# Design review of a minibinder against acylphosphatase

The target was an acylphosphatase from Microbacteriaceae, a small enzyme of a family that hydrolyzes acyl phosphates.

Target sequence: MHATPSDDTTHRRIRATVHGAVQGVGFRWATAEHATEIGASGWVRNQTDGTVLAEIEGSLEQVDDMIDFLHRGSQFARVDNIDIEELTPDGSAGFTIH

Starting binder, 84 residues: SKARLERYAFNLLLVAQAYEQKTGNPKYFEEALKLALKVYGSPEEMKKYFAKNAGDMKIYMKNLQVIPPEELKEMAKGFIKKLQ

A model of the two together, with the target as the first chain:
């Protein structure tokens, strides 16, 4: 019996635009690593304006965990600010770097 | 903690391998191996950790393919700093 990707709790998807010293330093890798570790889905990419864009889908707890992770940054990155937009979940699986 | 250092060493070895595959330069992999053996304690323990985490390794290797060599270099340097 399959539940939806975020199971029975609540399924949430966000778009996060991450500002700071976040490109070229392994931040996309760190984001994907954490997402994979906790089972969150989505993707992350560099933007031409110097920000990192991520879409993250999962349970409320998984998405909250990812938001906390993004604010902390990684050993590689300094995160100054994150703009978050709520999206309609699309049921994707896995987390990839674009 | 030891678990955190084990994960850093795991990541460093994969990053350094990706860097060598893209550039032909084994510098970071040679350093990574020395540091990782200190963290895991032996080649046998290192093999056990990689076997236990083989699923993550496969995912990480796929994601590393899209990262350019200059960024892989910075990642390797960062992990090395954490392990020293």
């Amino acid at each position: 019996m399959h539940a939806t990707p975020s199971d029975d709790t609540t399924h949430r998807r966000i778009r996060a635009t991450v500002h700071g010293a976040v490109q070229g330093v392994g931040f996309r890798w760190a984001t994907a690593e954490h997402a994979t570790e906790i089972g969150a889905s989505g993707w992350v990419r560099n933007q031409t304006d110097g920000t990192v864009l991520a879409e993250i889908e999962g349970s409320l707890e998984q998405v909250d965990d990812m938001i906390d992770f993004l604010h902390r940054g990684s050993q590689f990155a300094r995160v100054d600010n994150i703009d978050i937009e709520e999206l309609t979940p699309d049921g994707s699986a896995g987390f990839t770097i674009h | 903690s030891k678990a955190r250092l084990e994960r850093y060493a795991f990541n460093l070895l994969l990053v350094a391998q990706a860097y060598e595959q893209k550039t032909g330069n084994p510098k970071y992999f040679e350093e990574a191996l020395k540091l990782a053996l200190k963290v895991y304690g032996s080649p046998e323990e290192m093999k056990k950790y990689f076997a236990k985490n083989a699923g993550d390794m496969k995912i990480y290797m796929k994601n590393l393919q899209v990262i350019p060599p200059e960024e892989l270099k910075e990642m390797a340097k960062g992990f090395i700093k954490k392990l020293q």

The site centered on a target helix bearing Arg28, Trp29, Glu33, Thr36 and Glu37. Around it lay the Gly24–Gly26 loop, a loop holding Gln75 and Phe76, and the Phe95–Ile97 strand. The binder faced this surface mainly with its third and fourth helices.

All structures here were modeled, so every effect on binding is a prediction. Each mutant was made from the best design so far and compared with it.

## Glu71Tyr

Binder Glu71, in helix 4, lay against target Gly24 and Gly26, hydrogen-bonded to the Gly26 backbone and formed a salt bridge with Arg28. The calculation strongly disfavored tyrosine here, and the mutant had no reliable placement. A bulky, neutral ring probably could not reproduce the carboxylate's fit between loop and arginine.

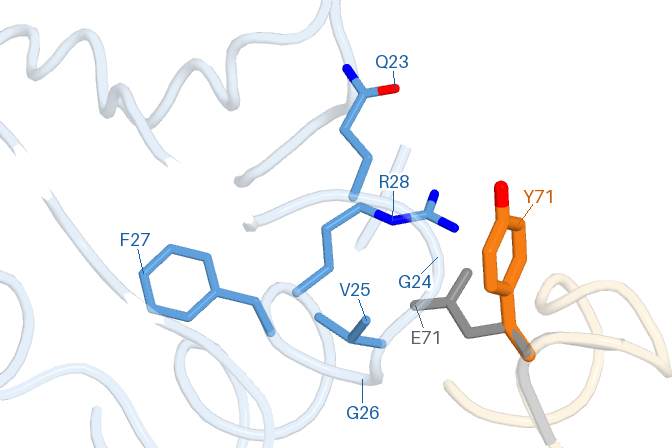
Glu71Tyr is overlaid on the earlier pose, with the old side chain gray, the new one orange and target residues, including Gly26 and Arg28, blue. In every panel, a dashed line is a polar contact in that particular model; a bond that most other predictions lack is treated as absent in the text.

## Met75Glu

One turn along, binder Met75 rested against target Gly26, Trp29 and Phe76. Glutamate in its place was heavily disfavored. No dependable complex emerged, plausibly because burying a charge among aromatic rings strips away its water without supplying a partner.

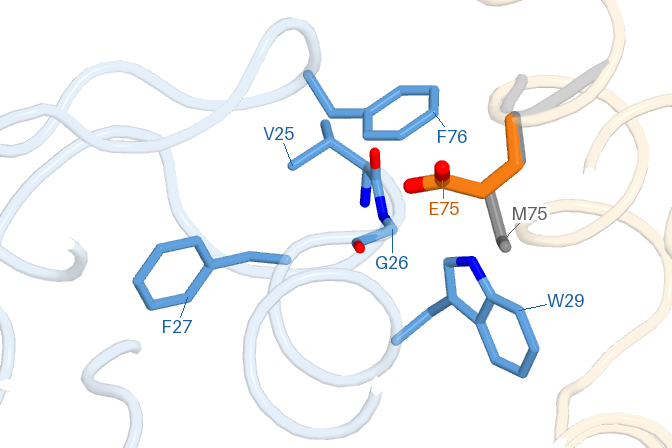
Met75Glu is laid onto the earlier pose near target Gly26, Trp29 and Phe76.

## Gly78Asn

Gly78 in binder helix 4 only grazed target Gly-loop neighbors Gln75 and Phe76. The calculation was essentially indifferent to asparagine, and glycine stayed. The new side chain did reach Phe76, but an amide against that ring apparently added little.

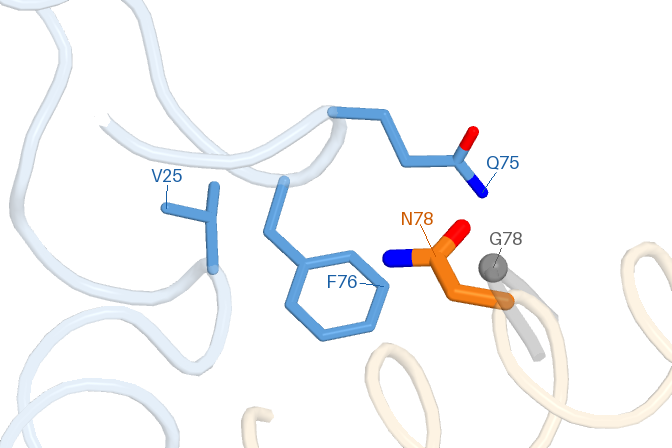
Gly78Asn appears with target Val25, Gln75 and Phe76.

## Leu64Gly

Binder Leu64, in helix 3, leaned on target Trp29. Removing its side chain was disfavored by the calculation and left the binding geometry uncertain. Glycine presumably took nonpolar cover from the tryptophan and may also have loosened the helix.

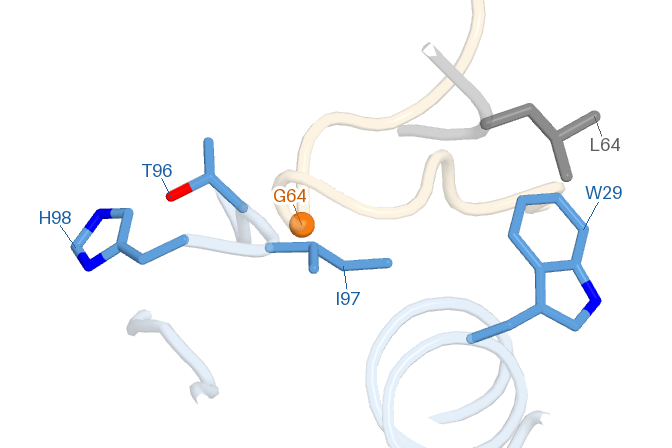
Leu64Gly is superimposed on the earlier pose beside target Trp29 and Ile97.

## Tyr60Glu

The ring of binder Tyr60, also in helix 3, touched target Trp29 and Glu33. Glutamate proved strongly disfavored, and the binder could not be placed with confidence. The likely costs were lost aromatic packing and a negative charge brought close to Glu33.

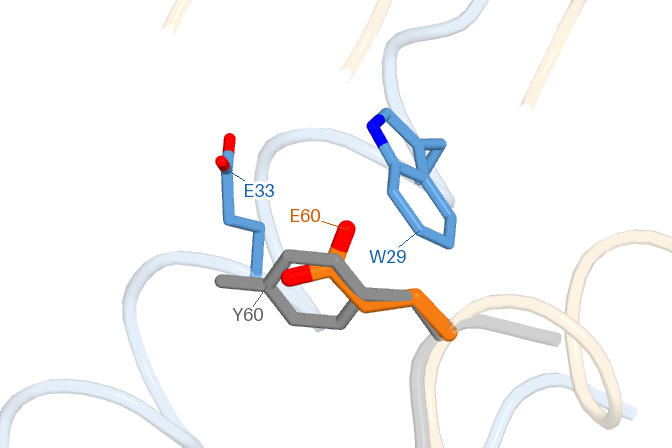
Tyr60Glu is laid onto the earlier pose with target Trp29 and Glu33.

## Glu74Asp

Binder Glu74, in helix 4, made only marginal contact with target Gly24 and Phe76. The calculation disfavored shortening it to aspartate and gave no trustworthy arrangement. Such faint contacts did not explain the result, though aspartate's lower helix propensity may have contributed.

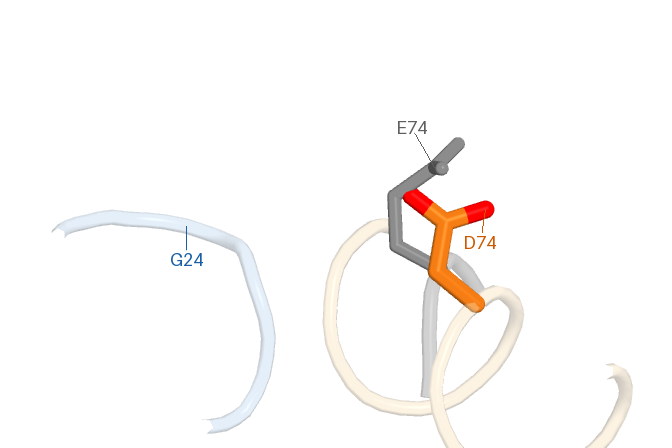
Glu74Asp is shown beside target Gly24.

## Glu71Asn

This mutation put a shorter, neutral amide where binder Glu71 engaged the target's Gly26 backbone and Arg28. It was disfavored by a wide margin, with no settled pose. Asparagine can form hydrogen bonds, so this result and the tyrosine mutant suggested that the position depended on glutamate's charge, its reach or both.

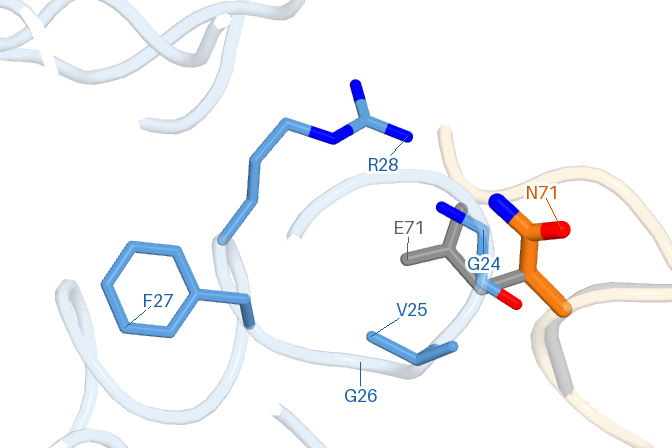
Glu71Asn is overlaid on the earlier pose near target Gly24, Gly26 and Arg28.

## Ile59Leu

Ile59 in binder helix 3 sat against target Thr36. Leucine was neither favored nor disfavored, and isoleucine was retained. The isomer touched the same threonine, suggesting that side-chain branching mattered little here.

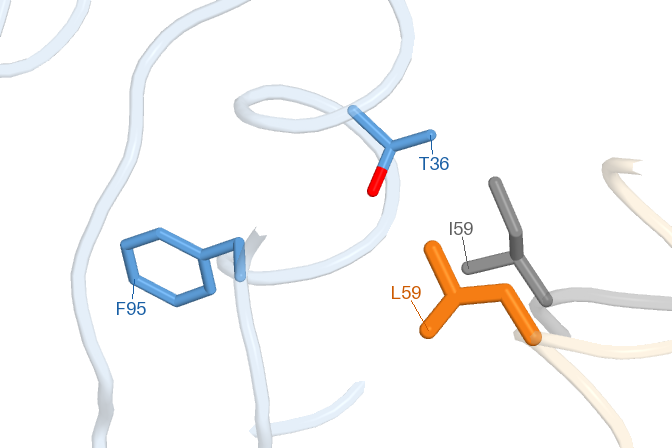
Ile59Leu appears with target Thr36 and Phe95.

## Glu74Leu

Leucine replaced binder Glu74, which had just brushed target Gly24 and Phe76. The calculation strongly favored this mutant, and it became the best design so far.

Leu74 nestled against target Val25 and Phe76, a nonpolar patch that probably suited leucine better than either acidic residue. Elsewhere, binder Asn11 lost its hydrogen bond to target Glu33, while binder Phe79 and Lys82 no longer pressed against target Phe76 and Gln75, respectively. The new packing apparently outweighed those losses.

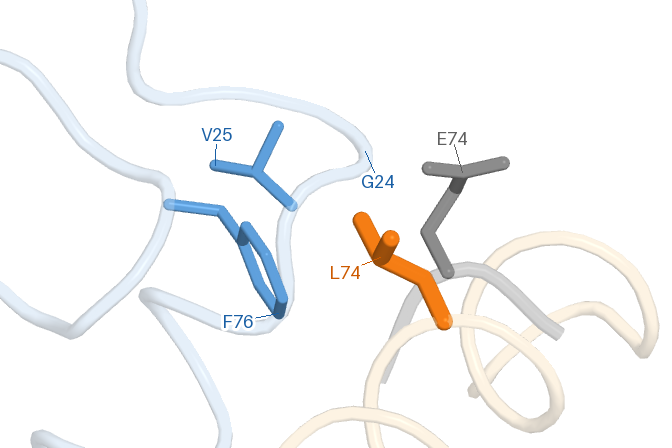
Glu74Leu is shown with target Gly24, Val25 and Phe76.

## Phe79Tyr

With Leu74 in place, Phe79 in binder helix 4 lay against target Trp29. Adding a hydroxyl to make tyrosine was greatly favored, and the mutation was carried forward.

Tyr79 hydrogen-bonded to Trp29, plausibly satisfying the indole NH, the polar spot on an otherwise greasy ring. Binder Asn11 also regained its bond to target Glu33. In exchange, Glu33 lost a salt bridge with binder Arg7 and a hydrogen bond with binder Tyr60, and binder Asn63 left Trp29. Part of the benefit may have come from this rearrangement.

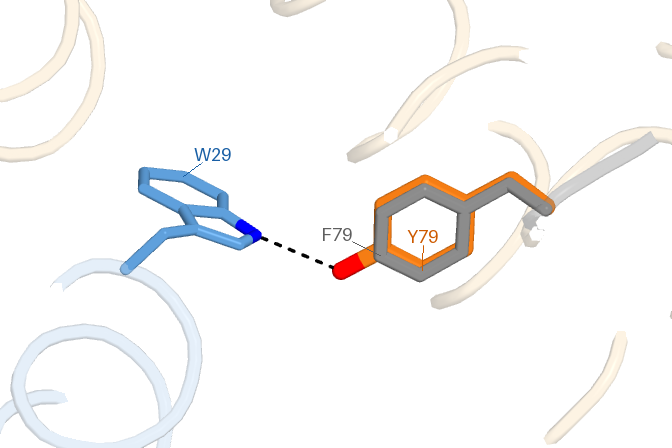
Phe79Tyr is shown next to target Trp29.

## Arg7His

Arg7, in binder helix 1, now lay against target Glu37 and formed a salt bridge with it. Histidine was sharply disfavored, leaving the docking unresolved. Being shorter and mostly uncharged at neutral pH, it probably could not serve this acidic stretch of the target.

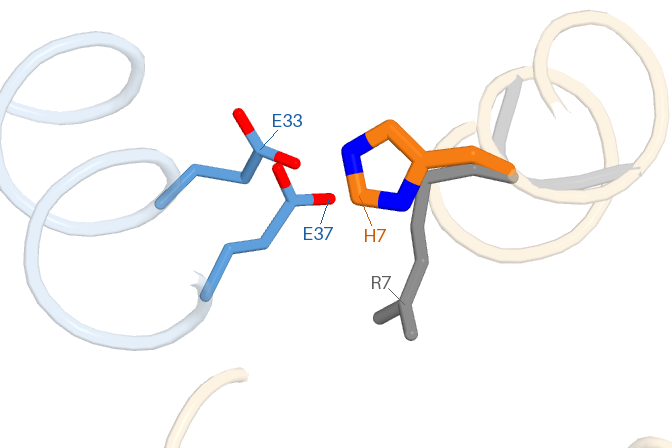
Arg7His is superimposed on the earlier pose near target Glu33 and Glu37.

## Asn63Tyr

From helix 3, binder Asn63 hydrogen-bonded to the backbone of target Phe95 and Ile97 and touched Thr96 and Ile97. The calculation heavily disfavored tyrosine and found no convincing complex. Asparagine's compact amide can both donate to and accept from a strand edge, and a large ring likely lost that pairing and crowded the strand.

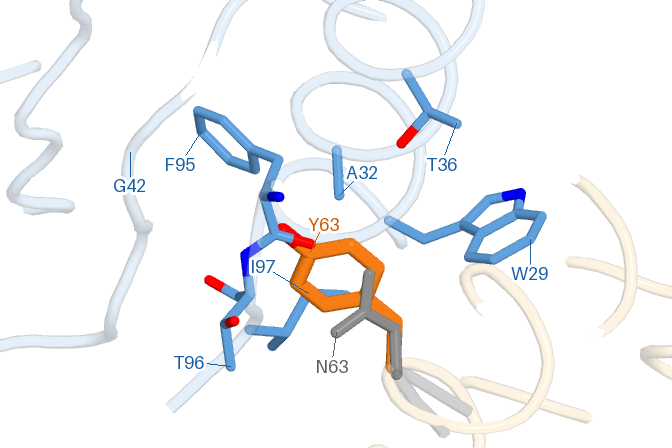
Asn63Tyr is laid onto the earlier pose beside target Trp29, Phe95, Thr96 and Ile97.

## Asp56Lys

Asp56 in binder helix 3 scarcely reached target Thr36. Reversing its charge with lysine was favored by the calculation, and the mutation joined Leu74 and Tyr79 in the best design so far.

Lys56 formed a salt bridge with target Glu37, which also gained a hydrogen bond from binder Tyr60 and lost its bridge to binder Arg7. Since one bridge replaced another, the advantage may have come from the tyrosine bond or from removing a negative charge near an acidic surface.

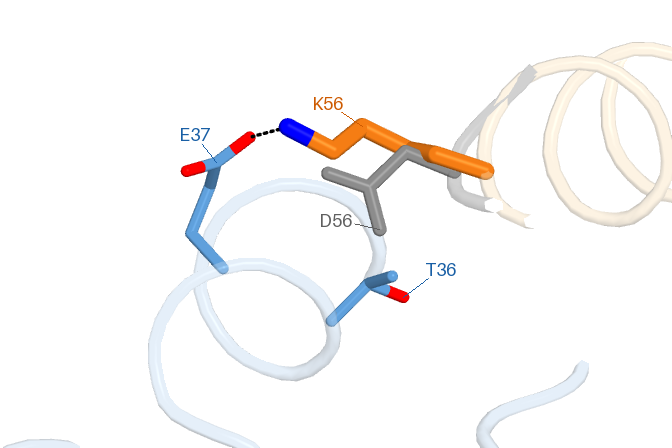
Asp56Lys appears with target Thr36 and Glu37.

## Lys82Asn

Near the end of helix 4, binder Lys82 skimmed target Gln75. The calculation showed no real preference between it and asparagine, so lysine remained. Asn82 hydrogen-bonded to Gln75, but such a peripheral bond may have done little more than replace bonds to water.

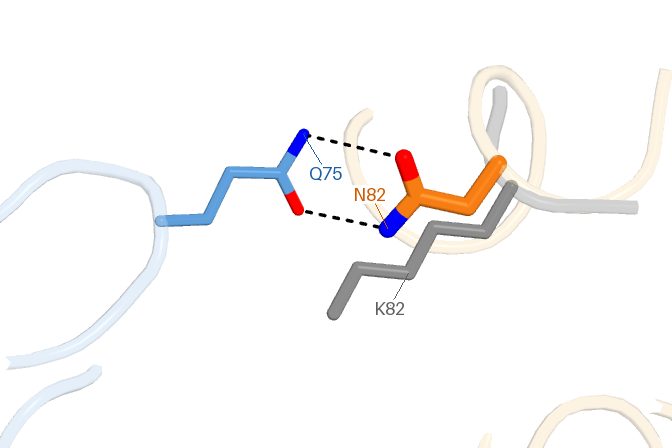
Lys82Asn is shown beside target Gln75.

## Asn63Lys

Lysine took the place of binder Asn63, the partner of the target's Phe95 and Ile97 backbone. The mutant was strongly disfavored, and its position on the target was uncertain. Lysine's long side chain can only donate hydrogen bonds, so it presumably could not match the amide's pairing.

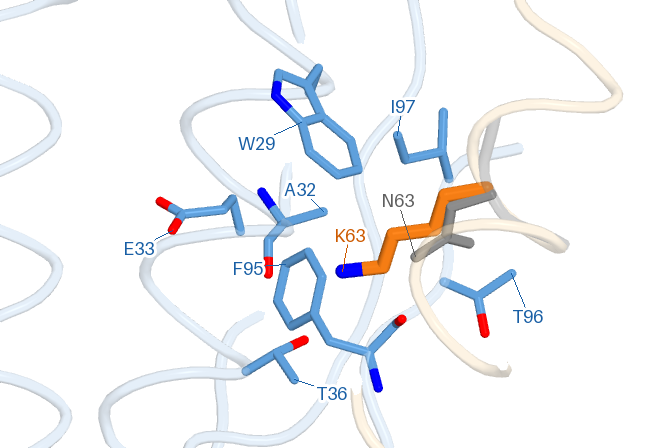
Asn63Lys is overlaid on the earlier pose near target Glu33, Phe95 and Ile97.

## Asn63Thr

The same strand-binding asparagine was exchanged for threonine, another small polar residue. This too was greatly disfavored. Binder Thr63 touched target Trp29 and Ile97 but made no hydrogen bonds to the strand. Loss of the backbone pairing was thus a likelier common explanation than bulk for the tyrosine, lysine and threonine results.

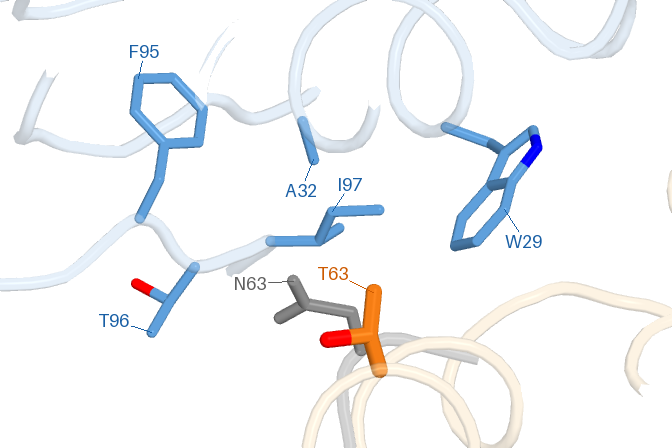
Asn63Thr appears with target Trp29, Phe95, Thr96 and Ile97.

## Met75Ile

At this stage binder Met75 contacted target Gly26 and Trp29. Isoleucine came out about even in the calculation and was not adopted. It kept those contacts, and binder Val15 also reached Trp29. Set beside the glutamate mutant, this suggested that nonpolar character mattered more than exact shape.

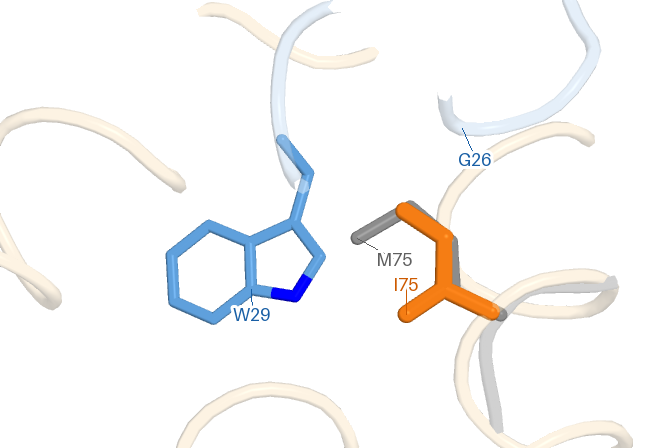
Met75Ile is shown with target Gly26 and Trp29.

## Tyr60Lys

Binder Tyr60 now spanned target Trp29, Glu33 and Thr36 and hydrogen-bonded to Glu37. The calculation strongly disfavored lysine. Lys60 found no consistent partner, the binder shifted, and both the Lys56 bridge to target Glu37 and the Asn63 bond to target Phe95 disappeared. With either charge disfavored here, the ring's packing probably helped seat helix 3.

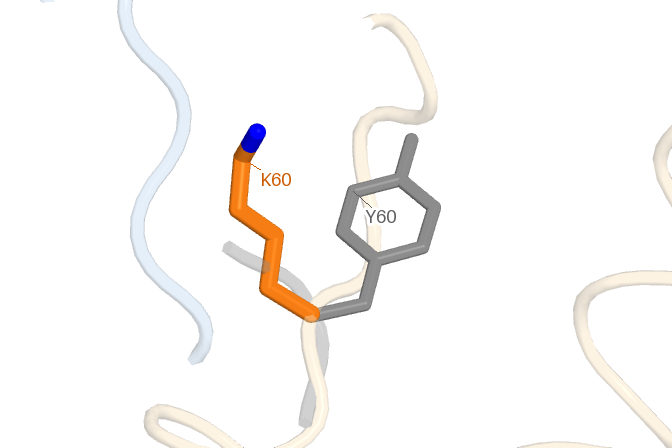
Tyr60Lys is shown with the old binder laid onto the new pose.

## Asp56Lys/Glu74Leu/Phe79Tyr

The best design overall carried Asp56Lys/Glu74Leu/Phe79Tyr. The calculation strongly favored it over the start, and its interface was predicted with confidence.

Final sequence: SKARLERYAFNLLLVAQAYEQKTGNPKYFEEALKLALKVYGSPEEMKKYFAKNAGKMKIYMKNLQVIPPEELKLMAKGYIKKLQ

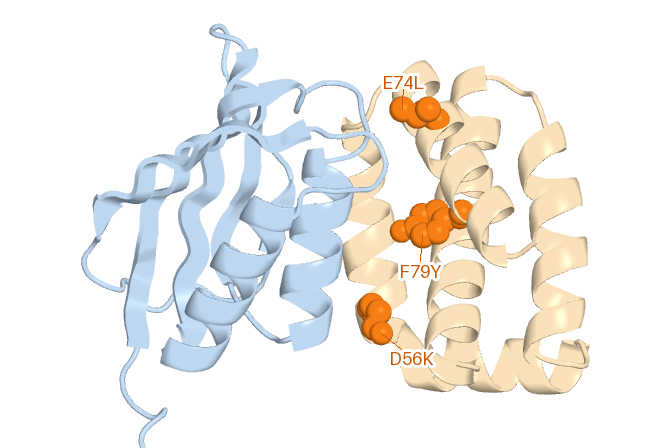
The whole complex shows the target in pale blue and the binder in pale orange, with the Asp56Lys/Glu74Leu/Phe79Tyr side chains as orange spheres.

## What the predictions favored

The predictions favored a binder that surrounded target Trp29 with an aromatic ring at position 60, leucine at 64 and a nonpolar residue such as methionine or isoleucine at 75, while tyrosine at 79 supplied a hydrogen bond. Leucine at 74 extended the nonpolar cover to target Val25 and Phe76.

Specific polar anchors flanked this core: binder Glu71 for the target's Gly26 backbone and Arg28, and binder Asn63 for the strand backbone at Phe95 and Ile97. Near target Glu33 and Glu37, positive residues were preferred at binder positions 7 and 56, although Arg7 was tested only before Lys56 took over its salt bridge. The mutations tried at 59, 78 and 82 made little difference, even when they added a contact.

The predictions argued against charge at binder position 60, acidic residues at 74 or 75 and glycine at 64, and they went strongly against every replacement tried for Glu71 or Asn63.